# Tuning a nanobody against an HMA domain protein

The target, an HMA domain-containing protein from Pseudobdellovibrionaceae: MKSVLIALTIFSSAAFAETTTFTVEGMHCSGCKHMISEKVCKNEKLTADIESCNVSITNMKKQTGKVVLVSKKDKKIDLAEAKKSISAAGEEYKVTKEETK

The starting nanobody: QVQLQESGGGLVQAGGSLRLSCAASGTIPSIYASGWYRQAPGKEREFVAAITSGGRTIYADSVKGRFTISRDNAKNTVYLQMNSLKPEDTAVYYCAVEIFYGDSYLAIEYWGQGTQVTVSS

In silico complex, binder last:
Amino acid sequence: MKSVLIALTIFSSAAFAETTTFTVEGMHCSGCKHMISEKVCKNEKLTADIESCNVSITNMKKQTGKVVLVSKKDKKIDLAEAKKSISAAGEEYKVTKEETK
Amino acid sequence: QVQLQESGGGLVQAGGSLRLSCAASGTIPSIYASGWYRQAPGKEREFVAAITSGGRTIYADSVKGRFTISRDNAKNTVYLQMNSLKPEDTAVYYCAVEIFYGDSYLAIEYWGQGTQVTVSS
């Protein structure tokens, strides 16, 4: 007597999105924020993988800000290209921290 | 309060030039930065150019080499010289200034009412 075990496999797709935060020095004013946003958030090499892209100034007197990239589910953002885009916005912009969760 | 008045907009043929002015009035602390923005019908407002109190300038890629921002601190006025104008430059142009108050680490932003620039082909 052979028992046939029918394993009902429930496939749950887990979609993973990564959030990367760059700390950027050299953000003097709202113009800096806008330039970096144009170079990063509208970069065609990045936009296919990005769910959201936010550039903000955290302290104008210290000239610090953040670039926050959220990937699309199961996509990876090309972080080297993102950093290259920040630097391409101007020589004064320096990424001093990168954190991916 | 700070009031901003733009002037110098109008109709110009492609390849032409315009100079926009933005005069600040009222009780004005030191202006930290001044800038120009534009909005075409059906599009989001976009950055054009900025100048800091230290004289550093920033330009959108679409206007680099054609537009020049400058200011006259004695008159509290910022200028945008627009050369080699294209139909794509057609928009309402707004000036904005950033002013620090007290110990704030972020500036307060004041906006003008805008001036129309129309570039015909």
């Amino acid at each position: 007597m052979k028992s046939v075990l029918i394993a009902l496999t429930i496939f749950s797709s887990a979609a993973f999105a990564e959030t990367t935060t760059f700390t950027v020095e050299g953000m003097h004013c709202s113009g800096c924020k806008h330039m970096i946003s144009e170079k990063v958030c509208k970069n065609e090499k990045l936009t296919a993988d990005i769910e959201s892209c936010n550039v903000s100034i955290t302290n104008m007197k210290k000239q610090t800000g953040k670039v926050v990239l959220v990937s699309k589910k199961d996509k990876k953002i090309d972080l080297a290209e993102a950093k290259k885009s920040i630097s391409a916005a101007g020589e004064e912009y320096k990424v001093t921290k990168e954190e991916t969760k | 309060q700070v009031q901003l008045q733009e002037s110098g907009g109008g109709l110009v043929q492609a390849g032409g030039s315009l100079r926009l002015s933005c005069a600040a009035s009222g009780t004005i602390p030191s202006i930290y930065a001044s800038g120009w923005y534009r909005q075409a019908p059906g599009k989001e407002r976009e950055f054009v150019a900025a100048i800091t109190s230290g004289g550093r300038t920033i330009y959108a890629d679409s206007v680099k080499g054609r537009f020049t921002i400058s200011r006259d601190n004695a008159k509290n006025t910022v200028y945008l010289q627009m050369n080699s104008l294209k139909p794509e430059d057609t928009a309402v142009y707004y000036c904005a200034v950033e002013i620090f108050y007290g110990d704030s680490y972020l500036a307060i932003e004041y906006w003008g009412q805008g001036t129309q620039v129309t570039v015909s082909s």

The site combines a target loop (His28, Cys29), the helix after it (Ser30 to Lys42), a strand and loop (Ile57 to Lys61), and nearby Glu92 and Tyr93. The nanobody's framework lies against the helix, CDR1 and CDR2 meet His28, and CDR3 reaches Ser30 and the strand. Numbering is sequential along each chain, with no antibody scheme.

All structures and binding effects here, however believable, are computed rather than measured. Each design mutates the baseline, the best nanobody so far, and its mutations are dropped unless it takes over that role.

## 1. Ala33→Pro, Ser104→Leu, Leu106→Asn, Ala107→Met

In CDR1, Ala33 grazes target Cys29. In CDR3, Ser104's backbone hydrogen-bonds to target Lys61, Leu106 packs against target Ile57 and Met60, and Ala107 brushes Met60. Would this variant be a stronger or weaker candidate?

Prediction: Much weaker, it seems. No reliable pose emerges. Proline restricts the backbone and asparagine removes a greasy contact, but neither can be singled out.

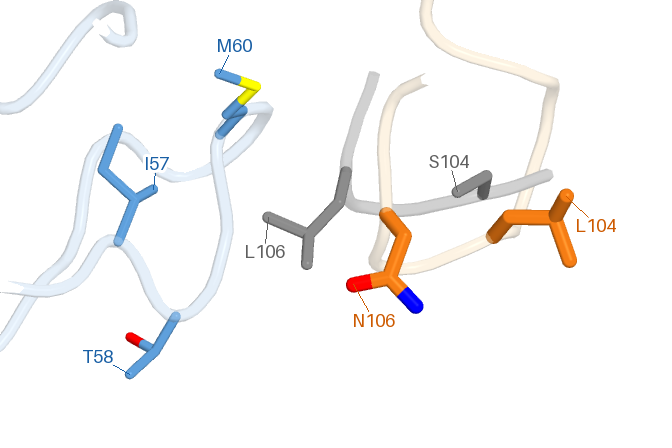
Leu106→Asn and Ser104→Leu, overlaid on the earlier pose near target Ile57, Thr58 and Met60, with old side chains gray, new ones orange and target residues blue. In every panel, a dashed line is a polar contact in that particular model; the discussion ignores those that don't recur across predictions.

## 2. Ser34→Ala, Tyr105→Leu

CDR1's Ser34 has no lasting target contact. CDR3's Tyr105 rests on target Thr58 and Asn59 and shares a backbone hydrogen bond with Met60. What happens to binding?

Prediction: It probably improves, making this the baseline. Leu105 keeps the Asn59 contact and backbone bond, so a ring seems unnecessary. Framework Phe47 gains target Met35, while Ser104 loses its bond. Either mutation could be responsible.

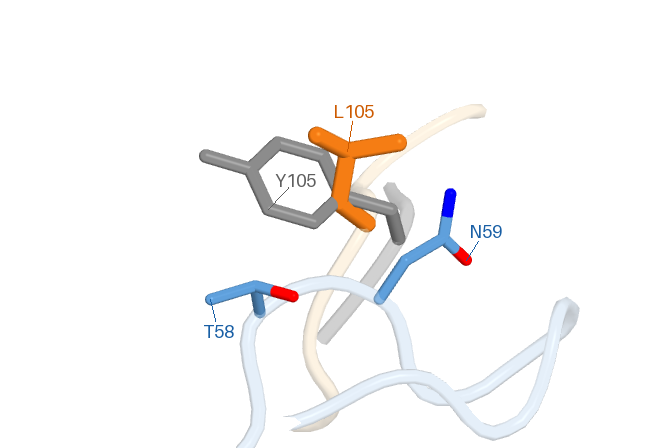
Tyr105→Leu beside target Thr58 and Asn59.

## 3. Glu98→Leu

CDR3's Glu98 hydrogen-bonds to both the side chain and backbone of target Ser30. Does the variant gain or lose affinity?

Prediction: It loses a great deal of modelled affinity and has no dependable pose. Ser30 starts a helix, where exposed backbone NH groups welcome a carboxylate. Leucine cannot accept those bonds.

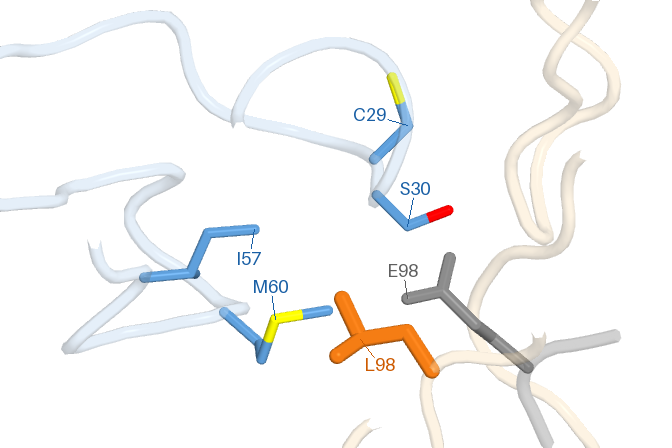
Glu98→Leu with target Cys29, Ser30, Ile57 and Met60.

## 4. Glu109→Asp

Glu109, in CDR3, only skims target Ser30. Is shortening it likely to be harmful?

Prediction: No, likely neutral, so the baseline stays. Aspartate keeps the charge and the glancing contact, and Leu106 picks up target Met60 without evident benefit.

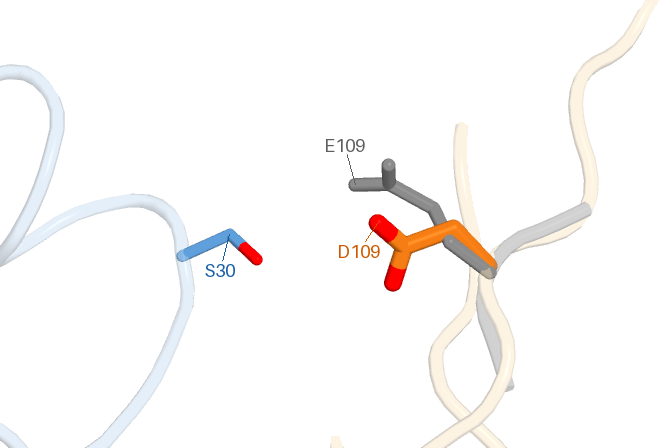
Glu109→Asp near target Ser30.

## 5. Arg56→Tyr

CDR2's Arg56 lies against target His28 and forms a salt bridge with Glu92. Does tyrosine improve recognition?

Prediction: Yes, modelled recognition improves, and Tyr56 joins the baseline. It keeps both partners, hydrogen-bonds to Glu92 and adds target Cys32. The ring's broader packing may outweigh the lost salt bridge. Elsewhere, Ser104 regains its bond, while Tyr32 loses one to target Met60 and Thr52 leaves His28.

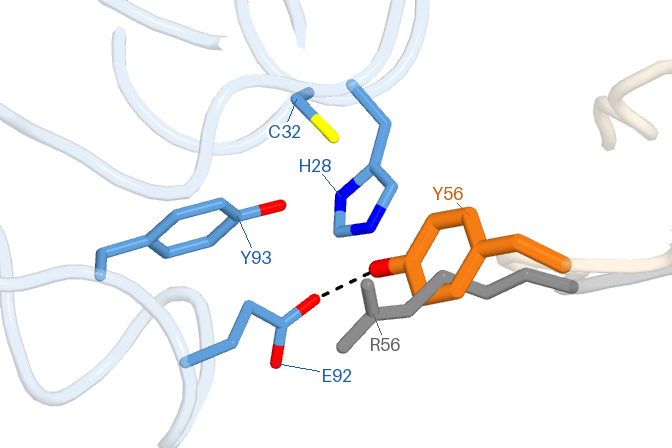
Arg56→Tyr among target His28, Cys32, Glu92 and Tyr93.

## 6. Ala33→Met, Glu98→Ile, Ser104→Tyr, Leu105→Tyr

Ala33 sits lightly on target Cys29, Glu98 grips Ser30, and the backbones of Ser104 and Leu105 bond to target Lys61 and Met60. Is this a stronger or weaker candidate?

Prediction: Far weaker, it seems, with no trustworthy pose. Isoleucine at 98 echoes design 3, though the other mutations may contribute.

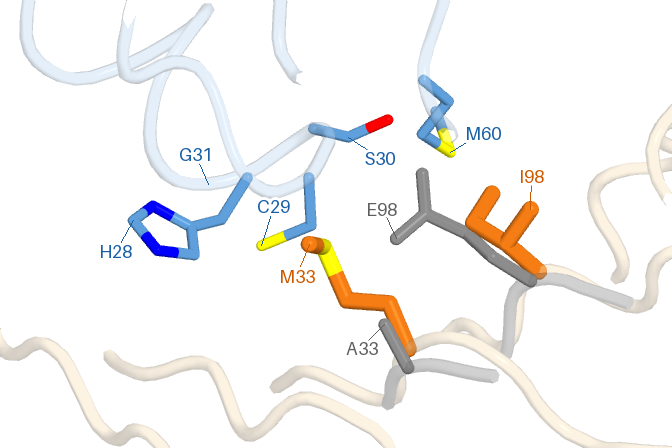
Ala33→Met and Glu98→Ile, overlaid on the earlier pose near target His28 to Gly31 and Met60.

## 7. Ser104→Phe

Ser104 meets target Lys61 through a backbone hydrogen bond. What happens to binding with phenylalanine here?

Prediction: It probably deteriorates. The bond disappears and Phe104 hardly reaches Lys61. Design 2 improved without that bond, so the cost may lie in an exposed ring or an altered loop.

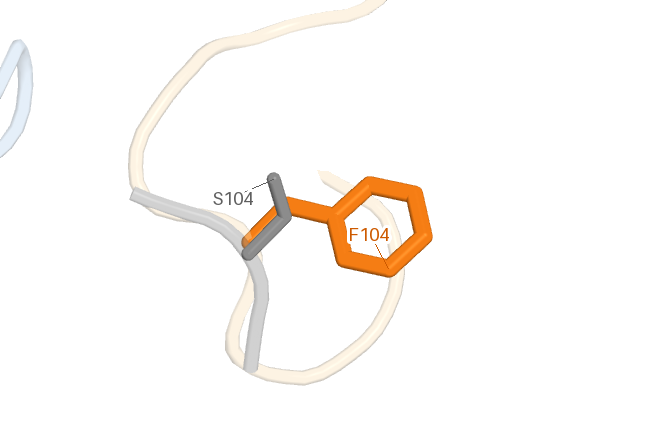
Ser104→Phe, with no target residue near enough to draw.

## 8. Tyr32→Leu

CDR1's Tyr32 hydrogen-bonds to the backbone of target His28 and leans on Met60. Is affinity gained or lost?

Prediction: Expected affinity falls sharply. Leucine still touches Met60 but has no side-chain donor for His28, a likely cause. Ser104's bond and Leu106's contact with target Ile57 also go, and a new bond from Glu109 to target Ser30 does not compensate.

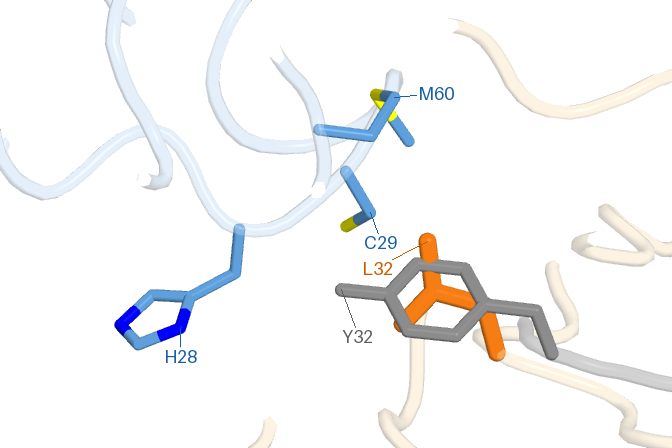
Tyr32→Leu beside target His28, Cys29 and Met60.

## 9. Tyr32→Ser, Thr52→Asn, Glu98→Gln, Leu106→Tyr

Tyr32 bridges target His28 and Met60, CDR2's Thr52 touches Cys29, Glu98 holds Ser30, and Leu106 covers target Ile57 and Thr58. Is this set likely to be harmful?

Prediction: Yes, likely very harmful, with no convincing pose. Serine is probably too short to replace tyrosine, and glutamine lacks glutamate's charge, but the effects cannot be separated.

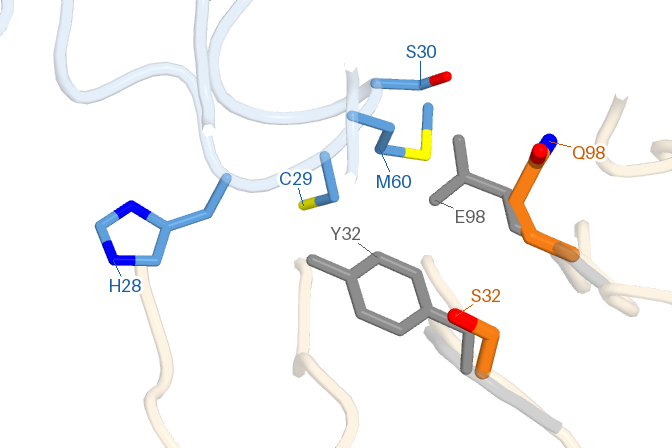
Glu98→Gln and Tyr32→Ser, overlaid on the earlier pose near target His28, Cys29, Ser30 and Met60.

## 10. Phe100→Tyr

CDR3's Phe100 nestles against target Met60 and Lys61. Does an added hydroxyl improve recognition?

Prediction: No, modelled recognition worsens. Tyr100 hydrogen-bonds to Lys61 but leaves Met60, and Ser104 loses its bond. Nonpolar packing on methionine may be worth more than the new polar contact.

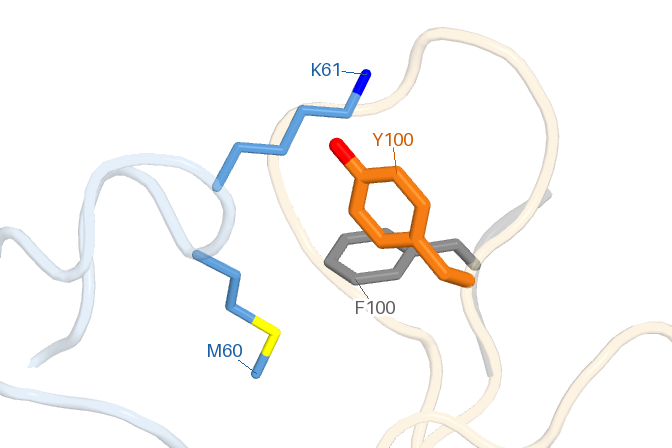
Phe100→Tyr beside target Met60 and Lys61.

## 11. Glu98→Phe

Glu98 both packs against target Ser30 and hydrogen-bonds to it. Would an aromatic ring make a stronger or weaker candidate?

Prediction: Much weaker, it seems, and the pose is uncertain. As with leucine, nonpolar bulk apparently cannot replace those bonds.

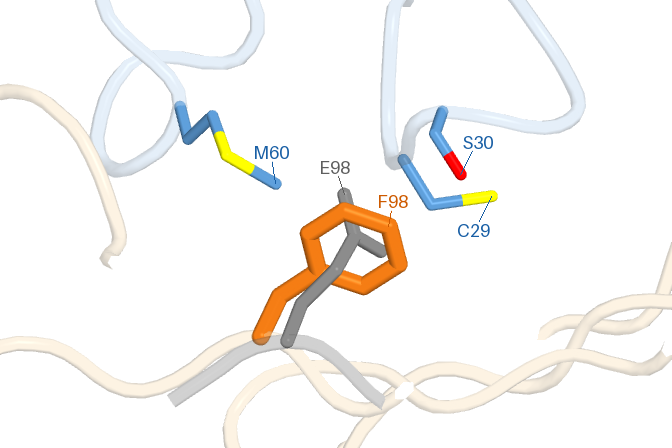
Glu98→Phe with target Cys29, Ser30 and Met60.

## 12. Tyr32→Ser, Glu98→Lys

Tyr32 and Glu98 bond to the target backbone at His28 and Ser30, respectively. What happens to binding when both change?

Prediction: It probably deteriorates severely, and no credible pose remains. Serine removes the ring, while lysine brings a positive charge to a helix end that generally prefers a negative one. Either might suffice.

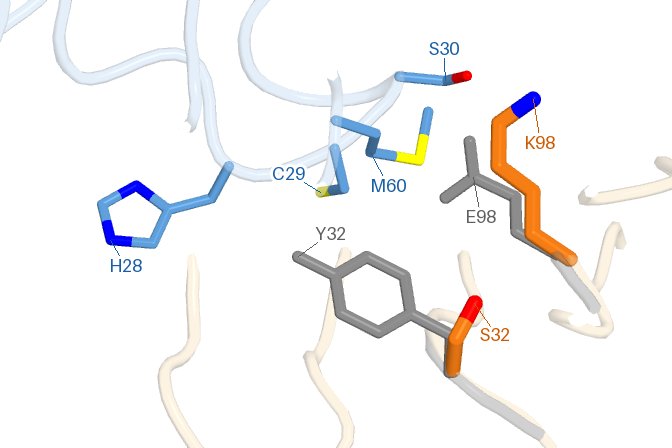
Glu98→Lys and Tyr32→Ser, overlaid on the earlier pose near target His28, Cys29, Ser30 and Met60.

## 13. Glu98→Ser, Gly102→Tyr, Ser104→Thr, Leu106→Tyr

Within CDR3, Glu98 bonds to target Ser30, Gly102 grazes Lys61, Ser104 bonds to that lysine, and Leu106 lies on target Ile57 and Thr58. Does affinity rise or fall?

Prediction: Computed affinity drops steeply, without a reliable pose. The missing carboxylate is again a suspect, though replacing flexible glycine could also reshape the loop.

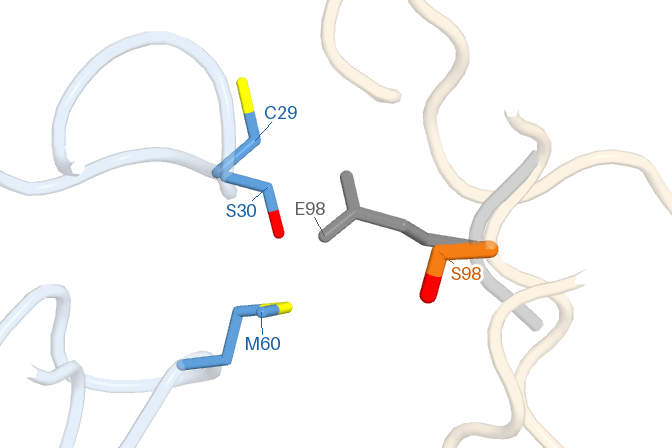
Glu98→Ser, overlaid on the earlier pose near target Cys29, Ser30 and Met60.

## 14. Tyr32→Trp, Tyr56→Arg, Glu98→Asp, Ile108→Thr

Tyr32 spans target His28 and Met60, Tyr56 contacts target His28, Cys32 and Glu92, and Glu98 holds Ser30. CDR3's Ile108 has no stable target contact. Is this combination likely to be harmful?

Prediction: No, likely beneficial, and it becomes the baseline. Trp32 keeps the His28 bond and Met60 packing and adds target Lys61. Asp98 keeps both Ser30 bonds and adds Met60. Arg56 only brushes Glu92, and Thr108 makes no lasting contact.

Framework Phe47 trades packing on target His34 for a backbone bond to Glu38, among other shifts. Preserving the hydrogen bonds while widening the packing may explain the gain, but no mutation is isolated.

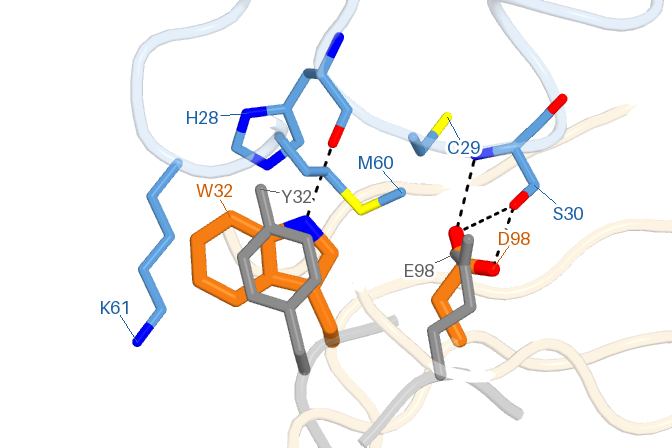
Glu98→Asp and Tyr32→Trp among target His28, Cys29, Ser30, Met60 and Lys61.

## 15. Arg56→Ile

Arg56 now makes only fleeting contact with target Glu92. Does isoleucine improve recognition?

Prediction: No, recognition looks unaffected, so arginine stays. Ile56 just grazes target His28. Neither side chain appears to contribute much here.

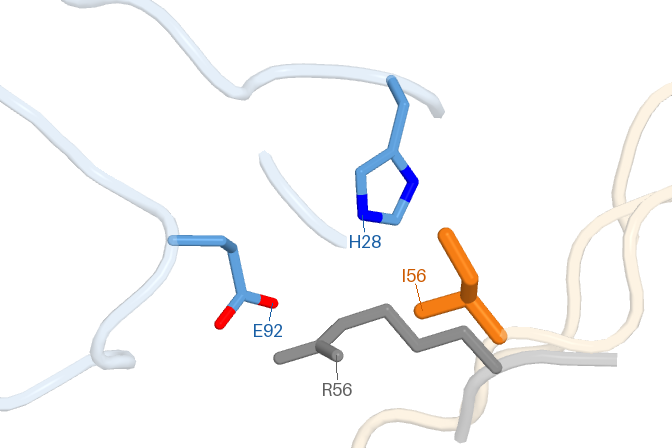
Arg56→Ile near target His28 and Glu92.

## 16. Trp32→Tyr, Glu109→Leu

Trp32 engages target His28, Met60 and Lys61. Glu109 now packs on target Ser30 and hydrogen-bonds to His34. Is this variant a stronger or weaker candidate?

Prediction: Far weaker, it seems. Tyr32 retains only Met60, and Leu109 only Ser30. Losing both hydrogen bonds is a plausible cause, with each mutation's share unknown.

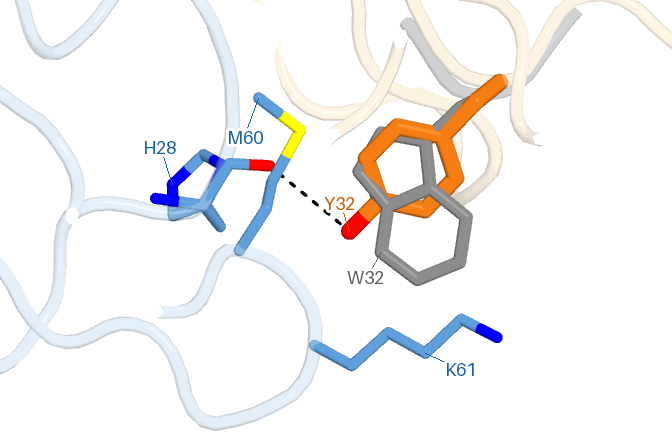
Trp32→Tyr beside target His28, Met60 and Lys61.

## 17. Trp32→Tyr, Asp98→Glu

Trp32 and Asp98 bond to target His28 and Ser30, respectively, and both touch Met60. What happens to binding when the starting residues return?

Prediction: It probably deteriorates. Their hydrogen bonds survive, but both leave Met60, position 32 loses Lys61, and Glu109 loses its contacts. This suggests the Trp32 and Asp98 pair helped design 14, without separating the two.

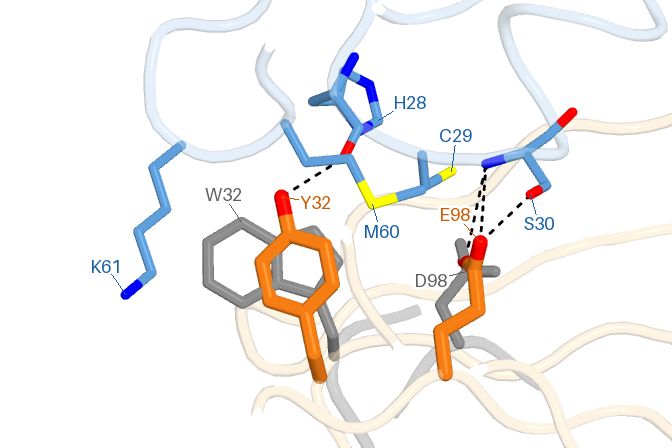
Asp98→Glu and Trp32→Tyr among target His28, Cys29, Ser30, Met60 and Lys61.

## 18. Ala33→Pro

Ala33, next to Trp32, has only slight contact with target Cys29. Does proline gain or lose affinity?

Prediction: It loses much of its modelled affinity. Pro33 packs against Cys29, but Trp32 loses His28, Met60 and Lys61. The rigid backbone probably pulls its neighbour out of place.

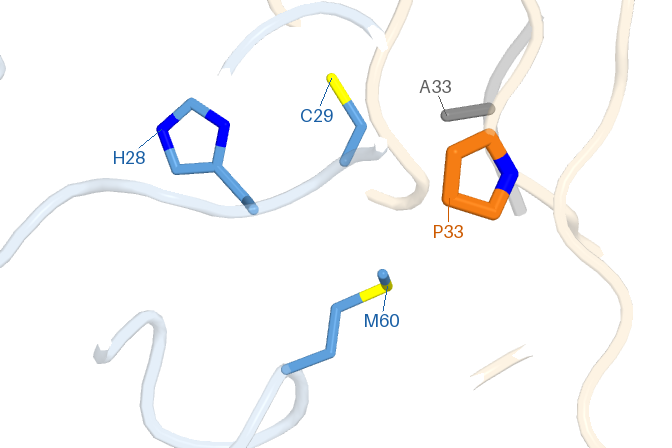
Ala33→Pro near target His28, Cys29 and Met60.

## What this target wants

The best nanobody is design 14: QVQLQESGGGLVQAGGSLRLSCAASGTIPSIWAAGWYRQAPGKEREFVAAITSGGRTIYADSVKGRFTISRDNAKNTVYLQMNSLKPEDTAVYYCAVDIFYGDSLLATEYWGQGTQVTVSS

It carries Tyr32→Trp, Ser34→Ala, Glu98→Asp, Tyr105→Leu and Ile108→Thr. It is predicted to bind far better than the start, with a confidently modelled interface.

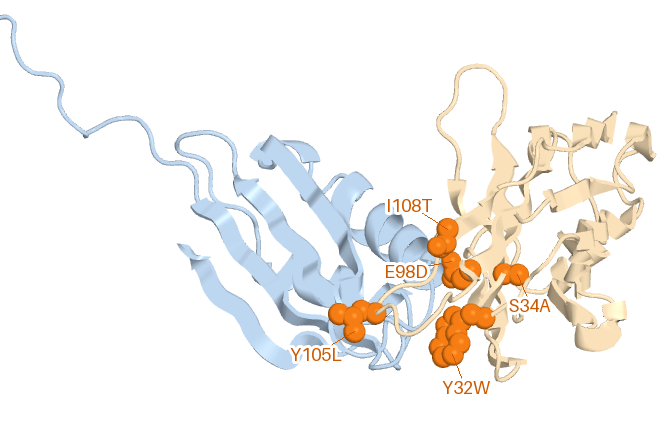
The final complex, with the target pale blue, the binder pale orange and side chains that differ from the start as orange spheres.

The predictions favor an acid at binder position 98 for target Ser30, and a large hydrogen-bonding aromatic at 32 for the backbone of target His28. Asp98 with Trp32 fares best. Along target Ile57 to Lys61, they favor the nonpolar packing of Phe100, Leu105 and Leu106, plus the backbone bond from 105 to Met60.

Binder Glu109 supplies a bond to target His34. Framework Tyr37, Phe47 and Ile58 cover the helix, while Glu44 and Asp61 pair with target Lys42 and Lys39, though none of these framework positions is varied. Position 56 looks more flexible: tyrosine helps in one setting, and arginine and isoleucine tie in another.

The predictions argue against losing the acid at 98 or the ring at 32, and against proline at 33, tyrosine at 100 and phenylalanine at 104.